Client: A phenylalanine on a loop, beside leucine-rich helices, marks this site on the anti-anti-sigma regulatory factor.

The target sequence is MIVHHDSDNDCLTLQLGERFDFSIHREFHDACLRDGVARSYVIDFSEVNSMDSSALGMLLLLREHAGADKADIRIVNAGAELRGTLRVAGFDKLFVLH

The starting antibody Fv is VH: QVQLKESGPGLVQPSQTLSLTCTVSGFSSTVYIDNWVRQATGRGLEWMGGVLAAGQAFYNSALKSRLTITRDTSKSQVFLKMHSLQSEDTATYYCAREELSFETFVWGFDAWGQGTTVTVSS VL: DIQMTQSPASLSASLGETVTIECRASEDISYELAWYQQKPGKSPQLLIYNANNLLTGVPSRFSGSGSGTQYSLKINSLQSEDVASYFCQHVNILQTTFGGGTKLELK

Backbone model:
């Protein structure tokens, strides 16, 4: 996972690797909490091949950290299958799916 | 510690609508999913559905056509409404919470109500 | 939907024995598995999460193992308080599934 923080806009970008699953929960946690609460988040799915239920839980935990209903979290570059999973979960109502 | 308690009618007639309430006390401050699970006497556990803290609900595909799960966050309550009851719906109904946190990442229903028995009989 | 097949359906064992309960998923569930104990007349209680992690307060004689589609719950040195039904679960936020259960009794 590659983490980039744009300090001028206070935007934290998490570029995920091939597996978005429980194995990265510690890295994901540390990235999300390192510098407190960012103004916005971008979660880049361009390299993601697989995602489990733990990944959905990690996104929900990030949303709570980022202010719940006030959170600005954008999910970008997800393939059609993963976008479908996120939409079935109703995550299009909790996150901005691009 | 979070505590859950189910309430509702113990006896209902076939074709009626079941309405159950799960009252939650002792809040944790984490992300959570509240679930309904039922168990017919001498049978296994059947997950019925769940609802996020934010209100998104998910359903067992076998029950989805007649089941609605909602919540009222201001009252710390979760609701189950199930239409078109039949004798096969006679069961003990549990509510259960799955709490998520970055620290533990416990994946499972770690808090359960005591259950409420519903009999569907004429 | 993922199906969970649990075996055996019932099991009798003596105090101090080691017992194993099996749980098979219809497809790879990648450790998204929990185990529950339900004593007679009581609500289920979580024992094990993520296939092999004991919940705090669960006796160390319980252990979970497995991967992919095959998982096991093991009880070493069976105690009288372990008389219960045991359930596995594929844990999934969108669509979770329980196994059929295993009733454990003393001989």
């Amino acid at each position: 996972m590659i983490v980039h923080h744009d300090s001028d806009n206070d935007c934290l970008t998490l570029q995920l690797g091939e597996r978005f699953d429980f194995s990265i929960h510690r890295e994901f946690h540390d990235a999300c909490l390192r510098d407190g609460v960012a103004r916005s988040y971008v979660i880049d799915f361009s390299e993601v091949n697989s995602m489990d239920s733990s990944a959905l839980g990690m996104l929900l935990l990030l949303r709570e950290h980022a202010g719940a209903d006030k959170a600005d979290i954008r999910i970008v570059n997800a393939g059609a299958e993963l976008r479908g999973t996120l939409r079935v979960a109703g995550f299009d109502k909790l996150f901005v799916l691009h | 510690q979070v505590q859950l308690k189910e309430s509702g009618p113990g006896l209902v007639q076939p074709s009626q609508t079941l309405s159950l309430t799960c009252t939650v006390s002792g809040f944790s401050s984490t992300v959570y999913i509240d679930n309904w699970v039922r168990q017919a006497t001498g049978r296994g556990l059947e997950w019925m559905g769940g609802v996020l803290a934010a209100g998104q609900a998910f359903y067992n595909s076998a029950l989805k056509s007649r089941l609605t799960i909602t919540r009222d966050t201001s009252k710390s309550q979760v609701f189950l409404k199930m239409h078109s009851l039949q004798s096969e719906d006679t069961a003990t109904y549990y509510c259960a919470r799955e709490e998520l946190s970055f620290e533990t990442f416990v994946w499972g229903f770690d808090a359960w109500g005591q259950g409420t028995t519903v009999t569907v009989s004429s | 939907d993922i199906q969970m097949t649990q075996s055996p359906a019932s099991l009798s064992a003596s105090l101090g024995e080691t017992v194993t309960i099996e749980c098979r998923a219809s497809e790879d569930i990648s450790y998204e598995l929990a185990w529950y104990q339900q004593k007679p007349g009581k609500s289920p209680q979580l024992l094990i999460y993520n296939a092999n992690n004991l919940l705090t307060g669960v006796p160390s004689r319980f252990s979970g193992s497995g991967s992919g589609t095959q998982y096991s719950l093991k009880i070493n040195s069976l105690q009288s308080e372990d008389v219960a039904s045991y359930f596995c679960q594929h844990v999934n936020i969108l669509q979770t599934t329980f196994g059929g259960g295993t009733k454990l009794e003393l001989k």

Where does the antibody sit?

Consultant: All structures and outcomes here come from prediction, with no affinity measured. Numbering runs sequentially along each chain. CDR-H3 covers that target phenylalanine, Phe22, and nearby Leu61, while CDR-L3 meets target Ser53 and Leu56. Each mutant is compared with the template, the best design so far.

Client: What does heavy-chain Phe102→Trp / light-chain Asn50→Trp do?

Consultant: The predicted effect is positive, and this becomes the template. In CDR-H3, Trp102 keeps target Phe28, His29 and Leu61 and adds Leu33 and Leu62. In CDR-L2, Trp50 rests against target Phe22, which asparagine only grazes, and Ser54. Larger rings plausibly bury more hydrophobic surface, though either replacement could be responsible.

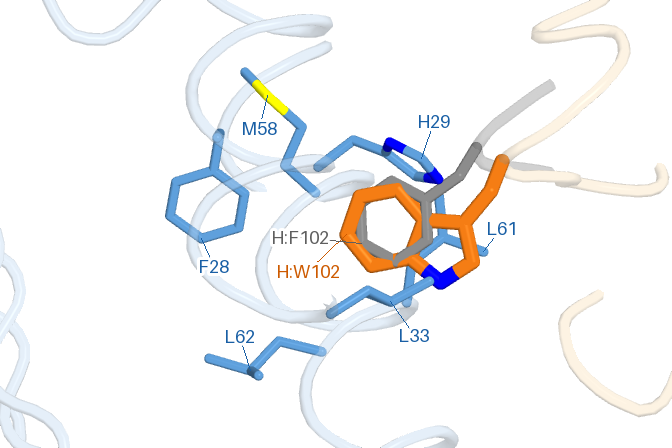
Heavy-chain Phe102→Trp near target Phe28, Leu33 and Leu62, with the old side chain gray, the new one orange and target residues blue. The close-ups each come from a single predicted structure, whose polar contacts are dashed; the text goes by what most predictions agree on, which may be fewer bonds.

Client: And light-chain Leu94→Val?

Consultant: Predicted affinity is about level, so the template stays. The shorter CDR-L3 side chain loses target Leu56 but keeps Ala89, which apparently suffices.

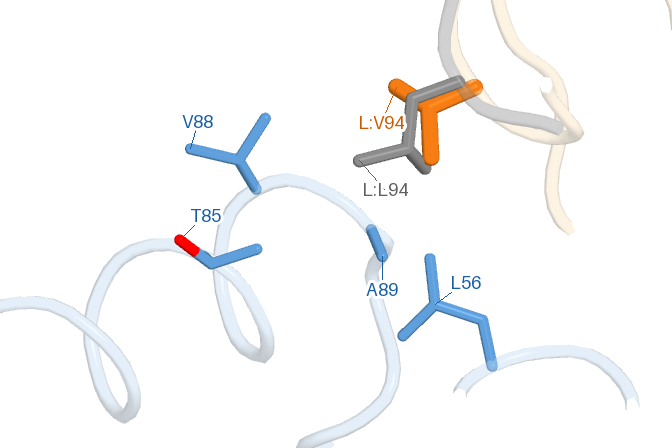
Light-chain Leu94→Val with target Leu56 and Ala89.

Client: What about heavy-chain Phe58→Leu / light-chain Leu94→Gly?

Consultant: It comes out behind in the prediction. Leu58, in CDR-H2, still touches target Ala89, but glycine gives up both Leu56 and Ala89. The missing side chain is a plausible cost, although the lost ring may also matter.

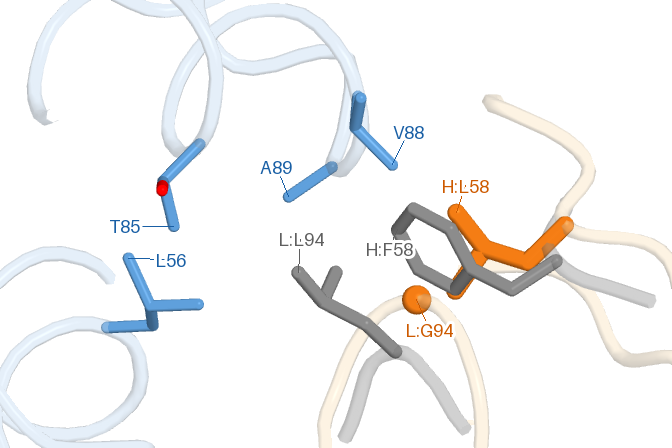
Heavy-chain Phe58→Leu / light-chain Leu94→Gly with target Leu56, Val88 and Ala89.

Client: Heavy-chain Leu52→Ile / Ser101→Gly / light-chain Ile93→Val?

Consultant: This mutant underperforms in silico. Ile52 keeps target Leu60, and position 101 still only brushes Leu61. Val93 retains target Leu56, but its backbone no longer hydrogen-bonds to Ser53. That loss, or glycine loosening CDR-H3, might explain it.

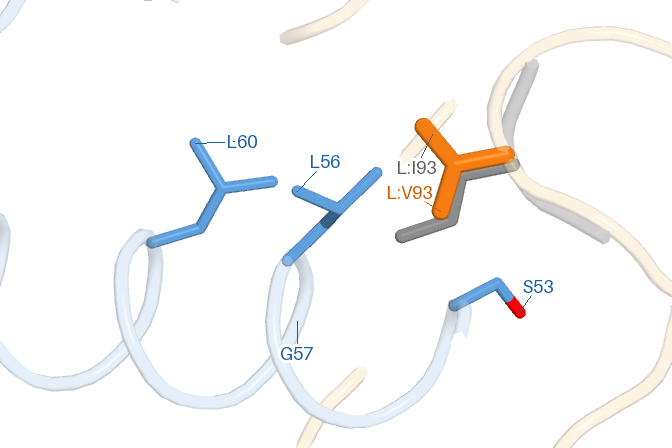
Light-chain Ile93→Val with target Ser53 and Leu56.

Client: How does light-chain Trp50→Asn / Ile93→Phe fare?

Consultant: The prediction is essentially unchanged, and neither replacement is kept. Asn50 holds target Phe22 but loses Ser54. Phe93 gives up the backbone hydrogen bond to target Ser53, yet spans Leu56 and Leu60. A gain and a loss may be cancelling.

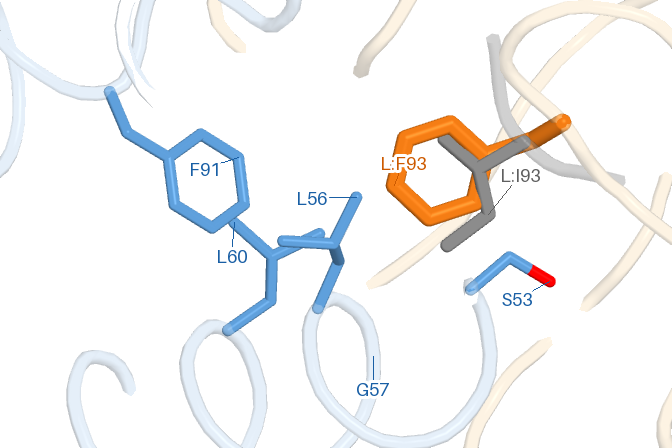
Light-chain Ile93→Phe with target Ser53, Leu56 and Leu60.

Client: And heavy-chain Phe58→Tyr / light-chain Asn53→Tyr / Ile93→Phe?

Consultant: The combination is predicted to improve binding and becomes the template. Tyr58 adds a hydrogen bond to the backbone of target Ala89. Tyr53 reaches target Phe22 from a previously idle CDR-L2 position. Phe93 again spans both leucines, while light-chain Val91 and Glu32 gain hydrogen bonds to target Ser53. Any of these could contribute.

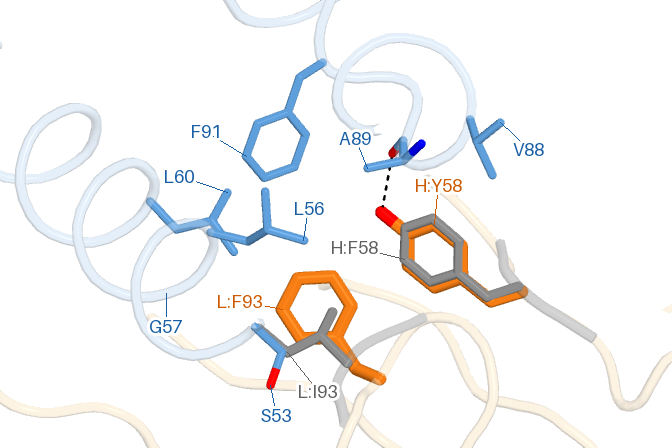
Light-chain Ile93→Phe / heavy-chain Phe58→Tyr with target Leu56, Leu60 and Ala89.

Client: What happens with heavy-chain Tyr58→Phe / Leu100→Phe?

Consultant: Predicted affinity decreases. Without the hydroxyl, position 58 loses its hydrogen bond to target Ala89. Phe100, in CDR-H3, meets the same target Gly57 and Leu61 as leucine, so its bulk seems to buy nothing. Heavy-chain Leu52 also slips off target Leu60.

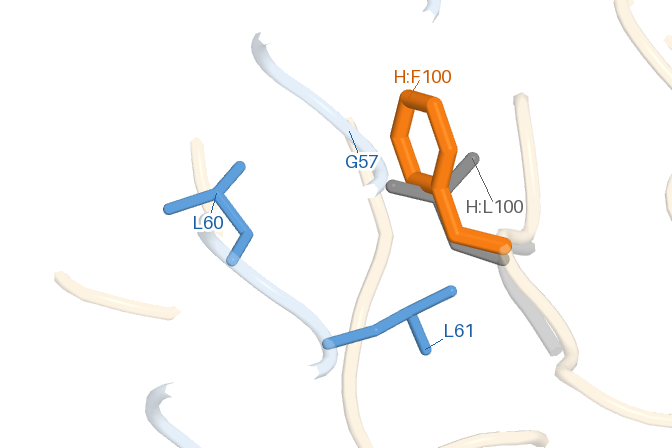
Heavy-chain Leu100→Phe with target Gly57 and Leu61.

Client: Heavy-chain Trp107→Gln?

Consultant: It draws level in silico, leaving the template in place. Glutamine preserves this CDR-H3 position's hydrogen bond to target Ser53 but sheds the packing against Ser53, Ser54 and Gly57. Over such small residues, a polar partner may be enough.

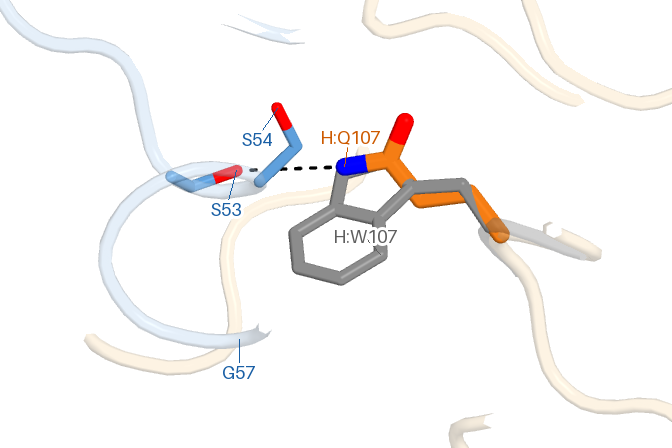
Heavy-chain Trp107→Gln with target Ser53, Ser54 and Gly57.

Client: What about heavy-chain Thr30→Lys?

Consultant: It comes out ahead in the prediction and is the new template. In CDR-H1, threonine hydrogen-bonds to target Glu64, whereas lysine just lies against it. Opposite charges may help, but no salt bridge appears, so the contacts alone do not explain the gain.

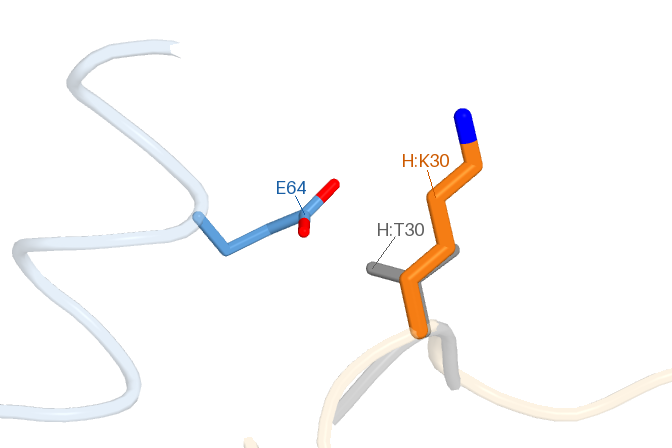
Heavy-chain Thr30→Lys with target Glu64.

Client: And heavy-chain Tyr58→Phe / light-chain Trp50→Asn?

Consultant: The predicted effect is negative. The hydrogen bond to target Ala89 disappears again, and Asn50 keeps target Phe22 but loses Ser54. Both mutants that remove this hydroxyl fall behind, suggesting it matters, though neither isolates it.

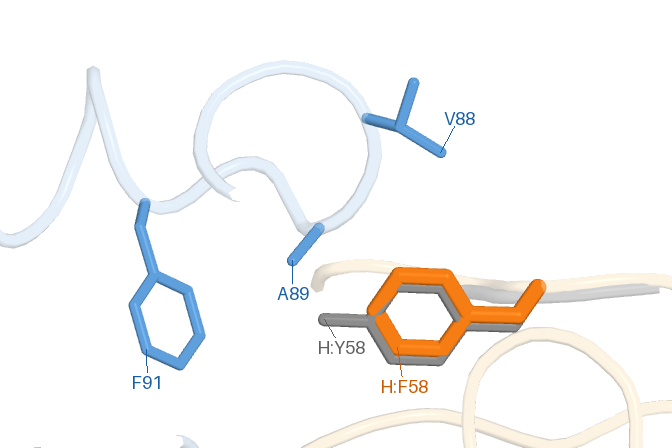
Heavy-chain Tyr58→Phe with target Val88, Ala89 and Phe91.

Client: How about heavy-chain Val31→Arg / Phe105→Tyr?

Consultant: Predicted affinity decreases sharply. Arg31, in CDR-H1, keeps target Leu61 and Glu64 but loses Leu60. Tyr105, in CDR-H3, retains target Phe22 and His25 while leaving Ser54, Met58 and Leu61. Both put polar groups against largely hydrophobic surface, where shedding water is probably costly.

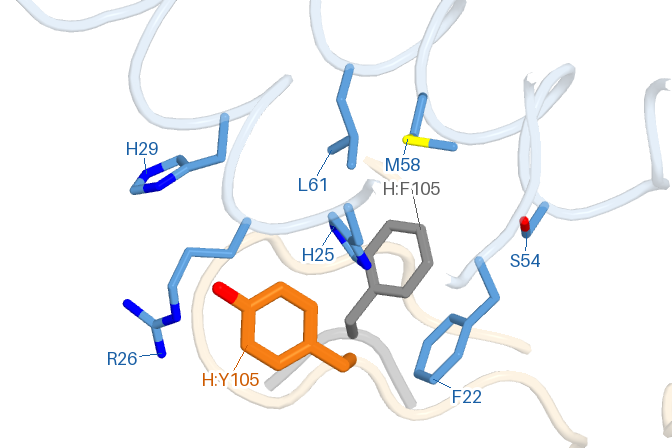
Heavy-chain Phe105→Tyr with target Phe22, His25, Met58 and Leu61.

Client: Heavy-chain Val31→Pro?

Consultant: It is predicted to impair binding severely. Proline touches the same target Leu60, Leu61 and Glu64, so its own contacts offer no explanation. Heavy-chain Lys30 loses target Glu64 and Leu52 loses target Leu60, hinting that proline's constrained backbone disturbs the loops.

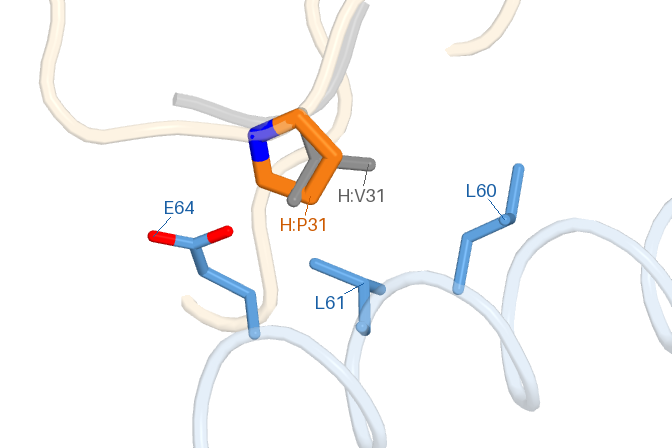
Heavy-chain Val31→Pro with target Leu60, Leu61 and Glu64.

Client: What does heavy-chain Ser28→Gly do?

Consultant: The predicted effect is neutral, and the template stands. Neither residue makes lasting contact with the target from this part of CDR-H1.

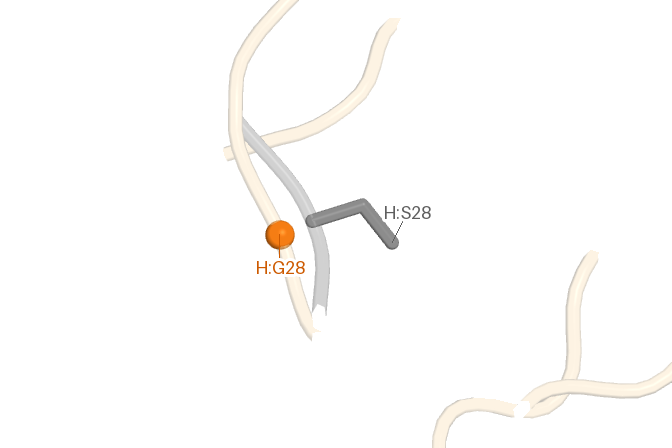
Heavy-chain Ser28→Gly, with no target residue near enough to draw.

Client: And light-chain Phe93→Tyr / Leu94→Gly?

Consultant: This mutant underperforms badly in silico. Tyr93 keeps target Leu56 but loses Leu60, and Gly94 again abandons Leu56 and Ala89. Together they probably strip too much hydrophobic cover from CDR-L3's side of the site.

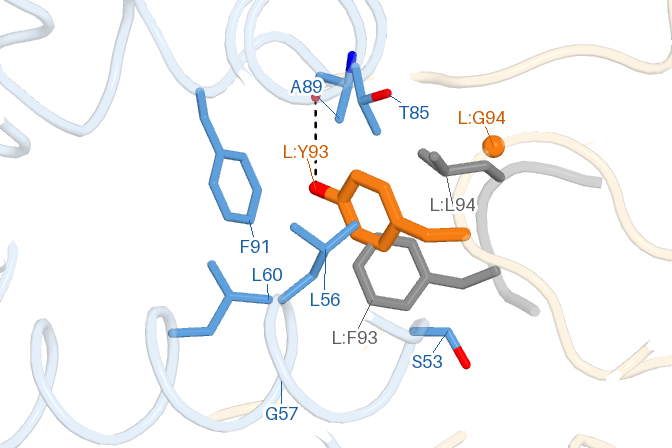
Light-chain Phe93→Tyr / Leu94→Gly with target Leu56, Leu60 and Ala89.

Client: Heavy-chain Tyr58→Glu / Leu100→His?

Consultant: It comes out behind in the prediction. Glu58 loses both packing and hydrogen bond at target Ala89, merely skimming Val88. His100 keeps target Leu61 but loses Gly57. These more polar side chains seem poorly matched to nonpolar neighbours.

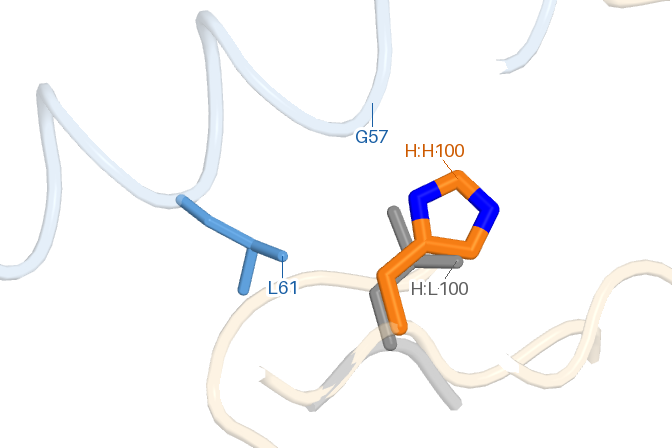
Heavy-chain Leu100→His with target Gly57 and Leu61.

Client: What about heavy-chain Val31→Ile / Ser101→Pro / Phe105→Leu?

Consultant: The predicted effect is strongly negative. Ile31 keeps target Leu60 and Leu61 but loses Glu64, and Pro101 grazes Phe22 instead of Leu61. Leu105 retains only target Phe22. Heavy-chain Leu100 and Trp107 lose contacts too, suggesting that CDR-H3 shifts, though no single replacement can be blamed.

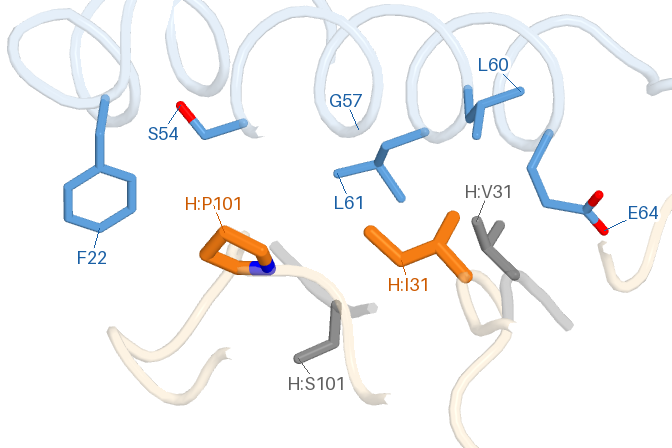
Heavy-chain Val31→Ile / Ser101→Pro with target Phe22, Leu60, Leu61 and Glu64.

Client: Which design is best overall?

Consultant: The template carrying heavy-chain Thr30→Lys / Phe58→Tyr / Phe102→Trp and light-chain Asn50→Trp / Asn53→Tyr / Ile93→Phe. It comes out far ahead of the start in the prediction, with a confidently modelled interface.

Its sequence is VH: QVQLKESGPGLVQPSQTLSLTCTVSGFSSKVYIDNWVRQATGRGLEWMGGVLAAGQAYYNSALKSRLTITRDTSKSQVFLKMHSLQSEDTATYYCAREELSWETFVWGFDAWGQGTTVTVSS VL: DIQMTQSPASLSASLGETVTIECRASEDISYELAWYQQKPGKSPQLLIYWANYLLTGVPSRFSGSGSGTQYSLKINSLQSEDVASYFCQHVNFLQTTFGGGTKLELK

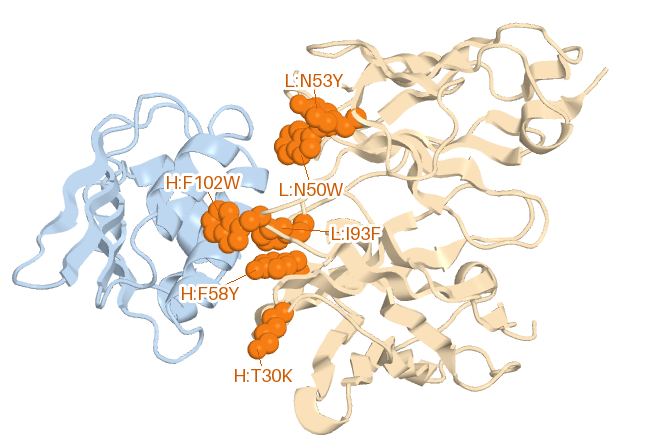
The whole final complex, with the target pale blue, the binder pale orange and side chains that differ from the start as orange spheres.

Client: So what does this target want from a binder?

Consultant: The predictions favor broad hydrophobic cover, with aromatics prominent. Heavy-chain Trp102 and Phe105 flank target Leu61, light-chain Trp50 and Tyr53 meet target Phe22, and light-chain Phe93 spans target Leu56 and Leu60. They also favor heavy-chain Val31 and Leu100 against the leucines, and leucine or valine at light-chain 94.

Polar groups seem best placed where they have partners: heavy-chain Tyr58 at the target Ala89 backbone, heavy-chain Lys30 near target Glu64, and tryptophan or glutamine at heavy-chain 107 for target Ser53.

The clearest thing to avoid is proline at heavy-chain 31. On evidence from combined replacements, the predictions also disfavor glycine at light-chain 94, losing heavy-chain Phe105 or the Tyr58 hydroxyl, and pushing polar groups into the target's leucine patch.